Substitutions in a minibinder against an Allobranchiibius DUF2867 protein

The target is the DUF2867 domain-containing protein from Allobranchiibius.

Target sequence: MTARTAGRRGGVRRLTGADAEGAGHRATIGDWAQGFAVALAQDDPRSGEQLARAMFEGAPAPVRRLLEAGWRLVLGLRLLPAASDRAIVGWAISSSTDEEVVLTADSRLLTAVKIVRRDGPELIATTSVRYESKWGRLVWPVVLPAHLVIEPYLLGRAARSHRASGAG

Starting minibinder: SERLEELRAIYDYLRRKYGDDSPIVKLFRILLDIFAEARDSDPEASAVIYEGIKDLFRNVERAARAA

Predicted starting complex, target first:
Amino acid sequence: MTARTAGRRGGVRRLTGADAEGAGHRATIGDWAQGFAVALAQDDPRSGEQLARAMFEGAPAPVRRLLEAGWRLVLGLRLLPAASDRAIVGWAISSSTDEEVVLTADSRLLTAVKIVRRDGPELIATTSVRYESKWGRLVWPVVLPAHLVIEPYLLGRAARSHRASGAG
Amino acid sequence: SERLEELRAIYDYLRRKYGDDSPIVKLFRILLDIFAEARDSDPEASAVIYEGIKDLFRNVERAARAA
């Protein structure tokens, strides 16, 4: 029997090449980019914005605090209030459609864009960065391994949360 | 498991070197908790996470030696 779809074997995978850079997406900015993908259940009705909220607002409290501290204290990002309906965990929503949400934040060190989107059977999260100073270029690689731990963790949790939610 | 034991050993080493109140130690505590949860719920993601934690530790040690 052939497998039903390639995406049904999914754990989270790191995107490579043009996929990692968010190839063709107009919101992507250009000095550094990385993405992850995971299979999304065919019956998952959630929009890109709902999926992004599942990723970040659904994160365990210690993880959310770590992200906020890293964003505010290490990267210096200017985040909106946590309660703002124009933001997800302080990241400004620059656009939101059924398929995707684009989140932005900036500091003196760098400007960052996060895109959470559905693409066929997959949920995709990408982060792209433009360095605004030489210090941003030096600081980003220091925090990057933490990003590479936390993003796939949250993406996988978000994809699974539809199943848990449906059961409960 | 051997990965979890290794990461606990890294965490214990960082505690001895930097003290419990160090931001580095607090960070790695959270990363260890992330790995433990992922190992139970998403084994493929746990492998990516394990490698990321190891890379972060290598970066911390590299920076410490350069100072």

All structures and binding effects here are model predictions, and experiments might show something different.

The first mutant, I30F, gives a large loss of predicted affinity against the starting design, our initial reference. The binder's Ile30, on helix 2, rests against target Pro62 and Leu66. With phenylalanine there, the binder cannot be placed reliably, so I can only infer that the ring is too bulky for this spot.

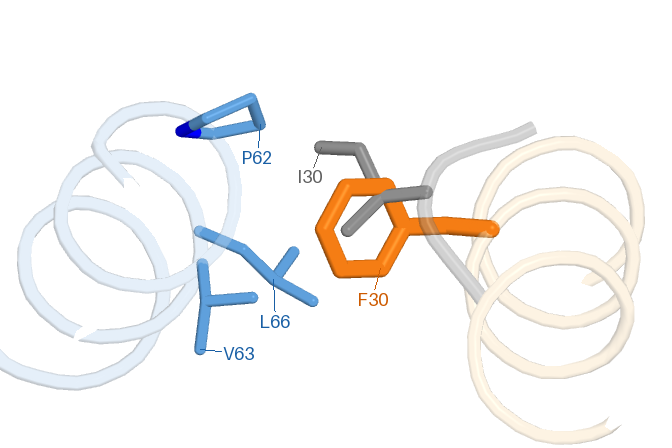
I30F beside target Pro62, Val63 and Leu66, with the old side chain gray, the new one orange and target residues blue. These views use one predicted model apiece and draw its polar contacts as dashes; some don't hold up in repeat predictions, and the text doesn't count them.

Assuming the binder acquires L27N, the complex is expected to be much less stable. Leu27, one turn from binder Ile30, also lies against target Leu66. The mutant has no trustworthy binding mode, plausibly because a polar amide makes a poor cover for a leucine.

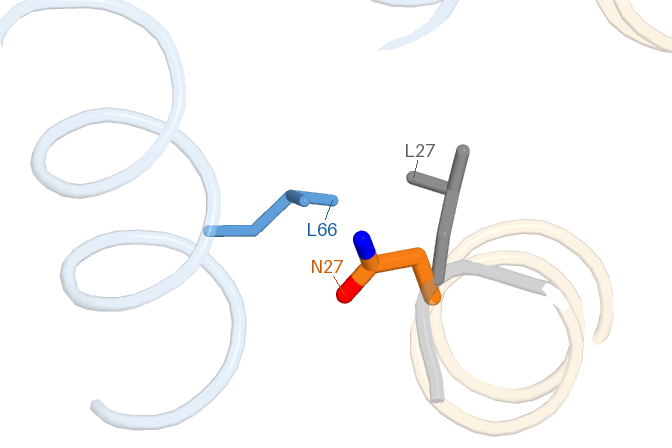
L27N next to target Leu66.

Introduced together, I34V and L56M impair predicted binding. The binder's Ile34 touches target Val63 and Tyr153, whereas the shorter valine reaches only Tyr153. Met56 meets target Pro145 just as leucine does. The lost Val63 contact is the likelier cause, though the pair does not separate the substitutions.

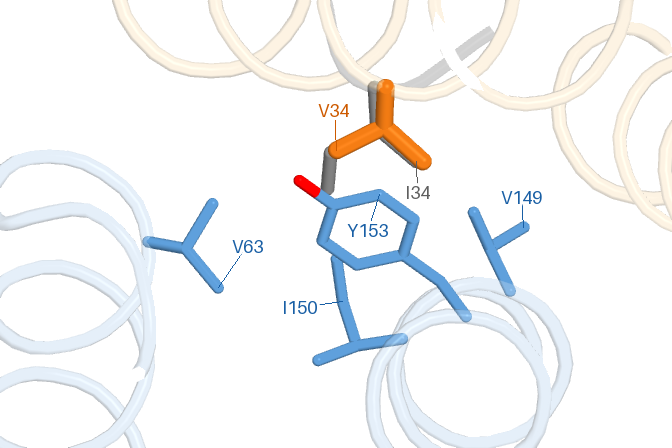
I34V among target Val63, Val149, Ile150 and Tyr153.

If you make L27W, modelled binding drops sharply. Leucine's packing against target Leu66 gives way to a complex too uncertain to interpret. Since both a small polar residue and a large aromatic one fail here, the site probably needs a hydrophobic side chain of moderate size.

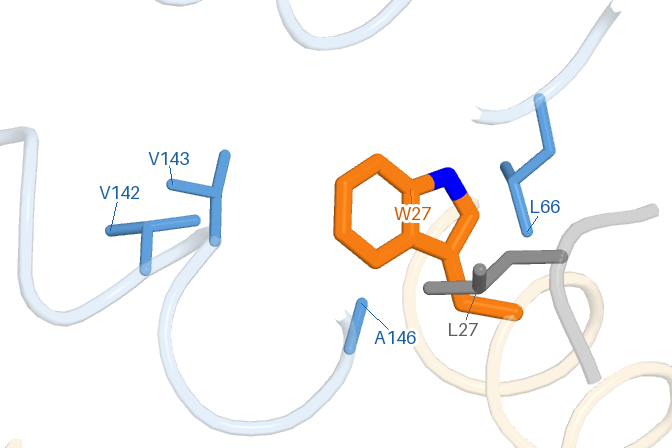
L27W with target Leu66, Val142, Val143 and Ala146.

For the mutant with V48Y and I53L, both on helix 3, predicted binding weakens. The tyrosine trades valine's contact with target Pro152 for Arg13, Arg14 and Phe36, and hydrogen-bonds to the Arg14 backbone. Leu53 only grazes target Val149, where isoleucine sits snugly.

Elsewhere, binder Leu31 gains target Ile150, but binder Glu37 loses its salt bridge to target Arg157, and binder Ile49 and Leu56 come away from target Tyr153 and Pro145, respectively. These losses seem to outweigh the new contacts.

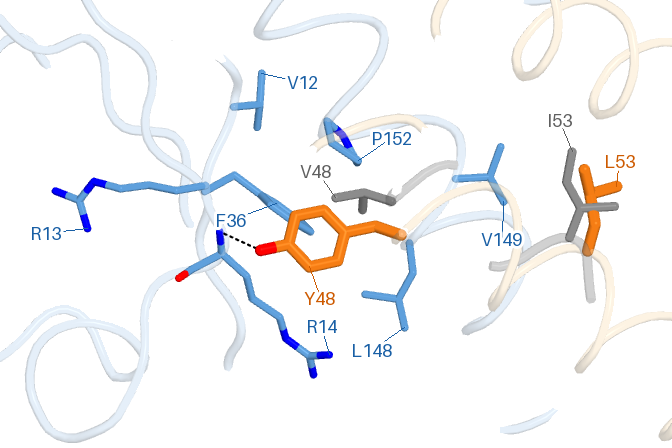
V48Y and I53L with target Arg13, Arg14, Phe36, Val149 and Pro152.

Combining A9R with L31F yields a gain in predicted affinity. The binder's Leu31 touches only target Val149, while phenylalanine spreads across Ala146, Val149 and Ile150, a nonpolar helical face well suited to a broad ring. Binder position 9, on helix 1, makes no persistent contact as either residue. That points to the ring, although neither substitution is tested alone. Both carry forward into the new reference.

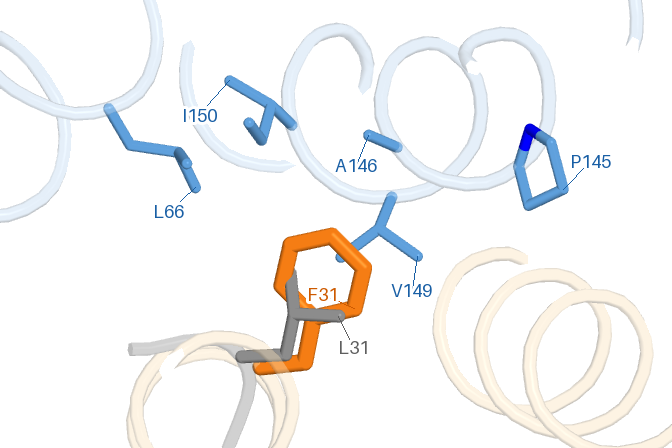
L31F with target Leu66, Ala146, Val149 and Ile150.

With D55Q added, the complex is predicted to be much more stable. The binder's Asp55 hardly reaches target Pro145, whereas the longer, neutral glutamine settles against it. Removing a charge from beside a nonpolar ring may also lower the cost of shedding water, since the contact alone seems modest for so large an effect. This mutant becomes the reference.

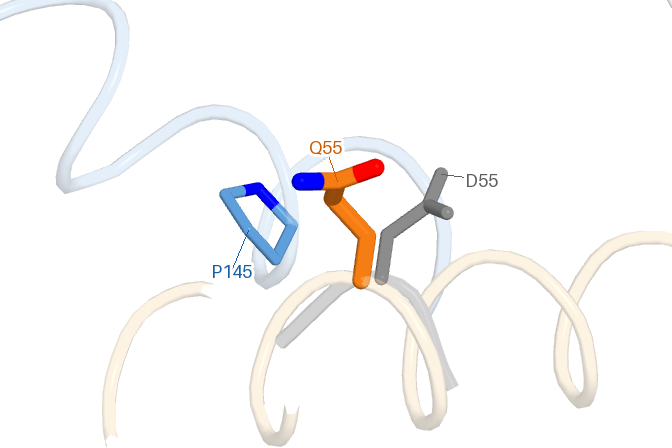
D55Q beside target Pro145.

When introduced into this reference, E37K and E44Q severely impair computed binding. The binder's Glu37 lies against target Tyr153, hydrogen-bonds to it and forms a salt bridge with Arg157, while binder Glu44 touches target Gly11. Neither replacement holds a lasting contact, and the binder docks differently. I suspect repulsion between the lysine and Arg157, though this pair cannot establish it.

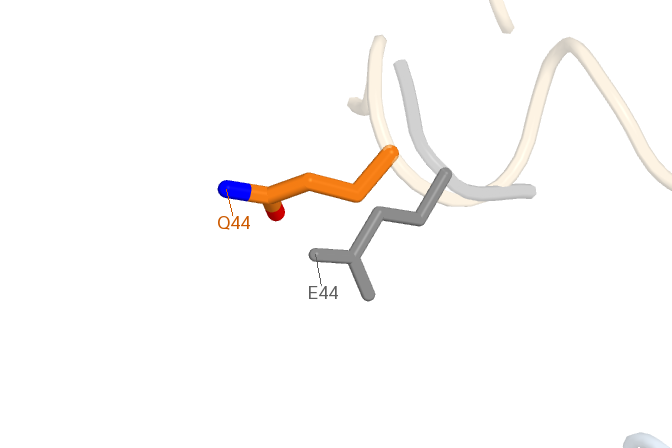
E44Q, with the old binder laid onto the new pose and no target residue near enough to draw.

If you make V48I, predicted binding goes up. In the current reference, binder Val48 contacts only target Phe36. Isoleucine keeps that and extends to Val12, Arg13 and Arg14 in the target's loop, and binder Asp42 now rests on target Gly11. The extra carbon apparently fills space along the loop while preserving valine's branched shape. V48I joins the reference.

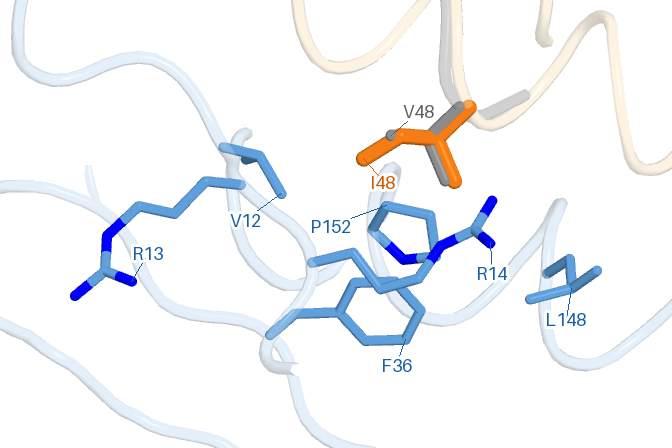
V48I with target Val12, Arg13, Arg14 and Phe36.

For the mutant carrying I53T and N59L, the computed strength of binding shrinks greatly. In the reference, binder Ile53 just brushes target Val149, and binder Asn59 skims target Pro141 and Pro145. No dependable arrangement emerges for the mutant, and such light contacts do not explain why. Threonine might destabilize the binder's own helical bundle, but that is conjecture.

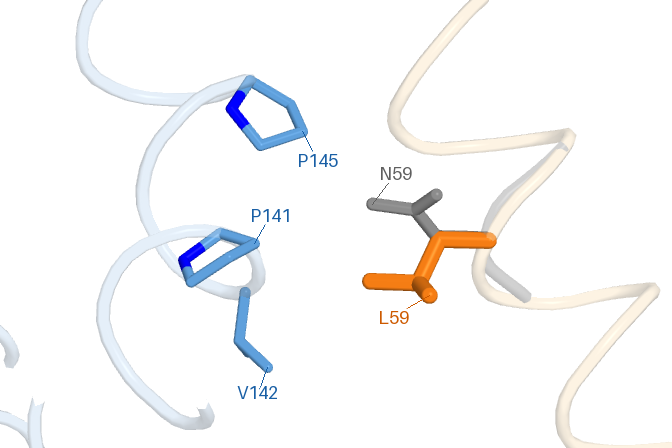
N59L laid onto the earlier design's pose, near target Pro141, Val142 and Pro145.

L56R brings a loss of predicted affinity. Arginine actually makes fuller contact with target Pro145 than the reference's leucine does, but binder Phe31 loses the contact it has with target Leu66. A long, charged side chain here may disturb the fit of the neighboring hydrophobic patch.

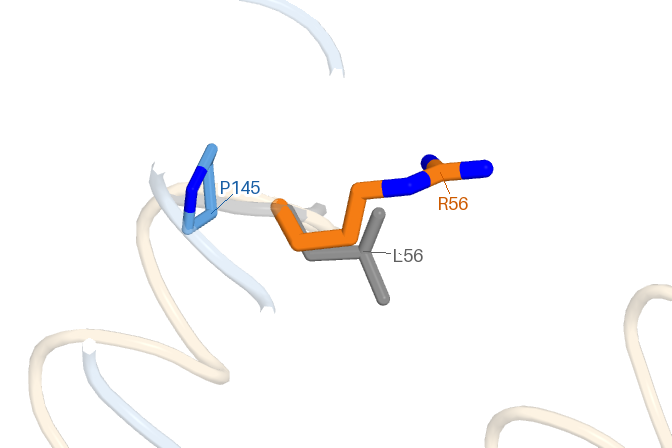
L56R next to target Pro145.

Assuming the binder acquires E37D, the modelled complex is about as stable as before. Aspartate retains the hydrogen bond and packing with target Tyr153 but gives up the salt bridge to Arg157. The bridge therefore looks dispensable, at least while the negative charge and the tyrosine contacts remain. The reference keeps Glu37.

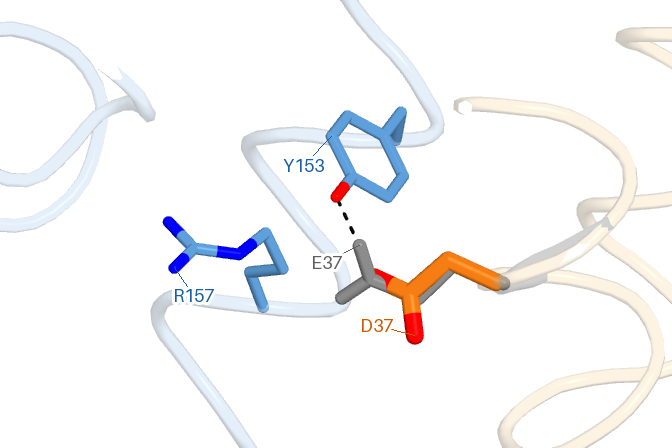
E37D with target Tyr153 and Arg157.

Together, F31Y and I48Y greatly impair predicted binding, and the binder shifts to another orientation. Its Tyr31 leaves target Ala146, Val149 and Ile150, lying against Leu66 and Ala69 and hydrogen-bonding to the backbone of Leu66 and Gly70. Its Tyr48 abandons the target's loop and Phe36 for Tyr153. A hydroxyl may be unwelcome on the nonpolar face that Phe31 covers, but the bulk at 48 could also be responsible.

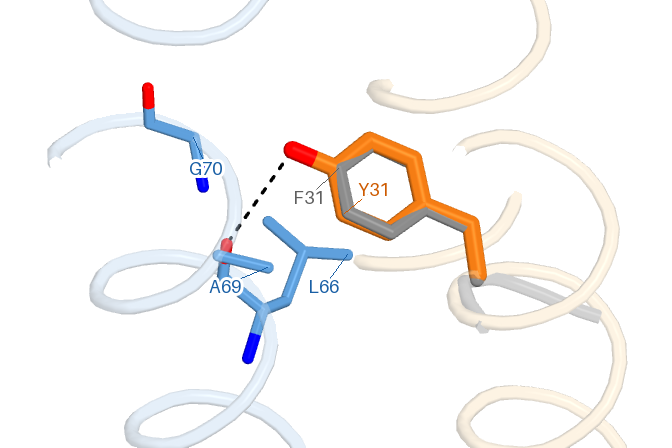
F31Y, with the old binder laid onto the new pose, near target Leu66, Ala69 and Gly70.

If you make E37D along with A38S, predicted binding stays roughly level. Asp37 again holds target Tyr153 without bridging to Arg157. Serine adds a glancing touch on Tyr153, where alanine has no steady contact, and binder Phe31 slips off target Leu66. These changes seem minor or offsetting, and the reference stands.

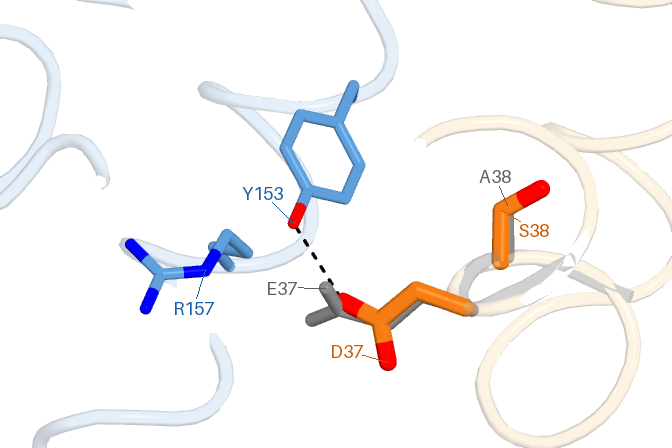
E37D and A38S beside target Tyr153 and Arg157.

For E44Q alone, the expected strength of binding persists. Glutamine keeps glutamate's contact with target Gly11 and adds packing and a backbone hydrogen bond at Val12, perhaps merely replacing bonds to water. It is not carried forward, but its neutrality points to E37K as the damaging half of the earlier pair.

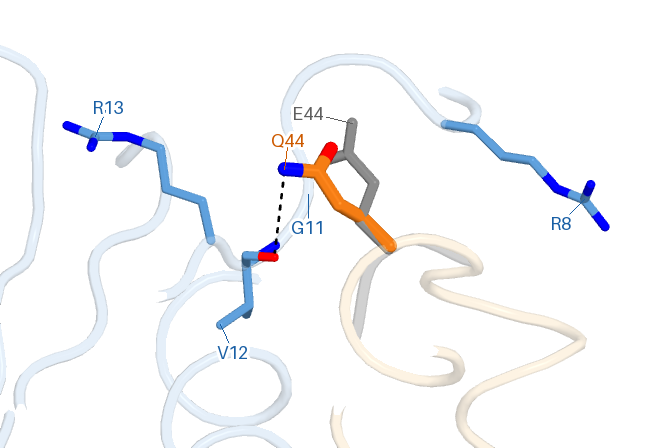
E44Q with target Arg8, Gly11, Val12 and Arg13.

Pairing E37V with D42W causes a large loss of predicted affinity. The binder's Asp42, in the loop between helices 2 and 3, touches target Gly11, hydrogen-bonds to the Val12 backbone and pairs with Arg160, while binder Glu37 engages target Tyr153 and Arg157. The mutant cannot be docked with confidence. Replacing both acids with hydrophobic residues probably leaves this basic patch without partners, though their shares of the loss are unknown.

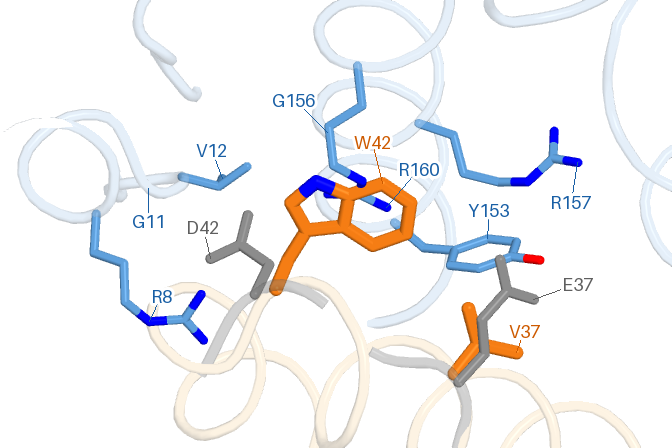
D42W and E37V laid onto the earlier design's pose, near target Gly11, Val12, Tyr153, Arg157 and Arg160.

The best design overall carries A9R, L31F, V48I and D55Q, and is predicted to bind far better than the start, with a confidently modelled interface.

Final sequence: SERLEELRRIYDYLRRKYGDDSPIVKLFRIFLDIFAEARDSDPEASAIIYEGIKQLFRNVERAARAA

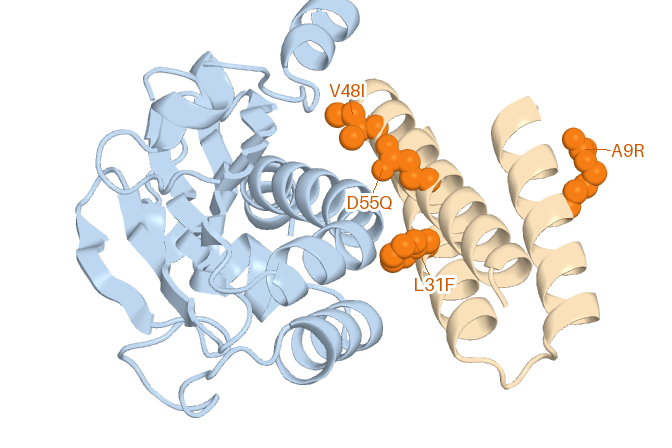
The whole final complex, with the target pale blue, the binder pale orange and side chains that differ from the start as orange spheres.

For this target, the predictions favor a closely fitted hydrophobic center. Binder Leu27, Ile30 and Ile34 supply medium-sized aliphatic side chains for target Pro62, Val63 and Leu66. Phenylalanine at binder position 31 covers target Ala146, Val149 and Ile150, and binder Ile49 lies against target Val149 and Tyr153. On the flanks, the best-supported choices are isoleucine at 48, against the target's Val12 to Arg14 loop and Phe36, and neutral glutamine at 55, against target Pro145.

The predictions also favor keeping acids opposite the target's arginines: glutamate or aspartate at binder position 37, hydrogen-bonded to target Tyr153 near Arg157, and probably aspartate at 42, facing target Arg160. Binder position 44 accepts glutamate or glutamine. The binder residues to avoid are asparagine or tryptophan at 27, phenylalanine at 30 and arginine at 56. On the less direct evidence of paired substitutions, I would also avoid lysine at 37, hydrophobic replacements at 37 and 42, tyrosine at 31 or 48, a shorter side chain at 34, and replacing Ile53.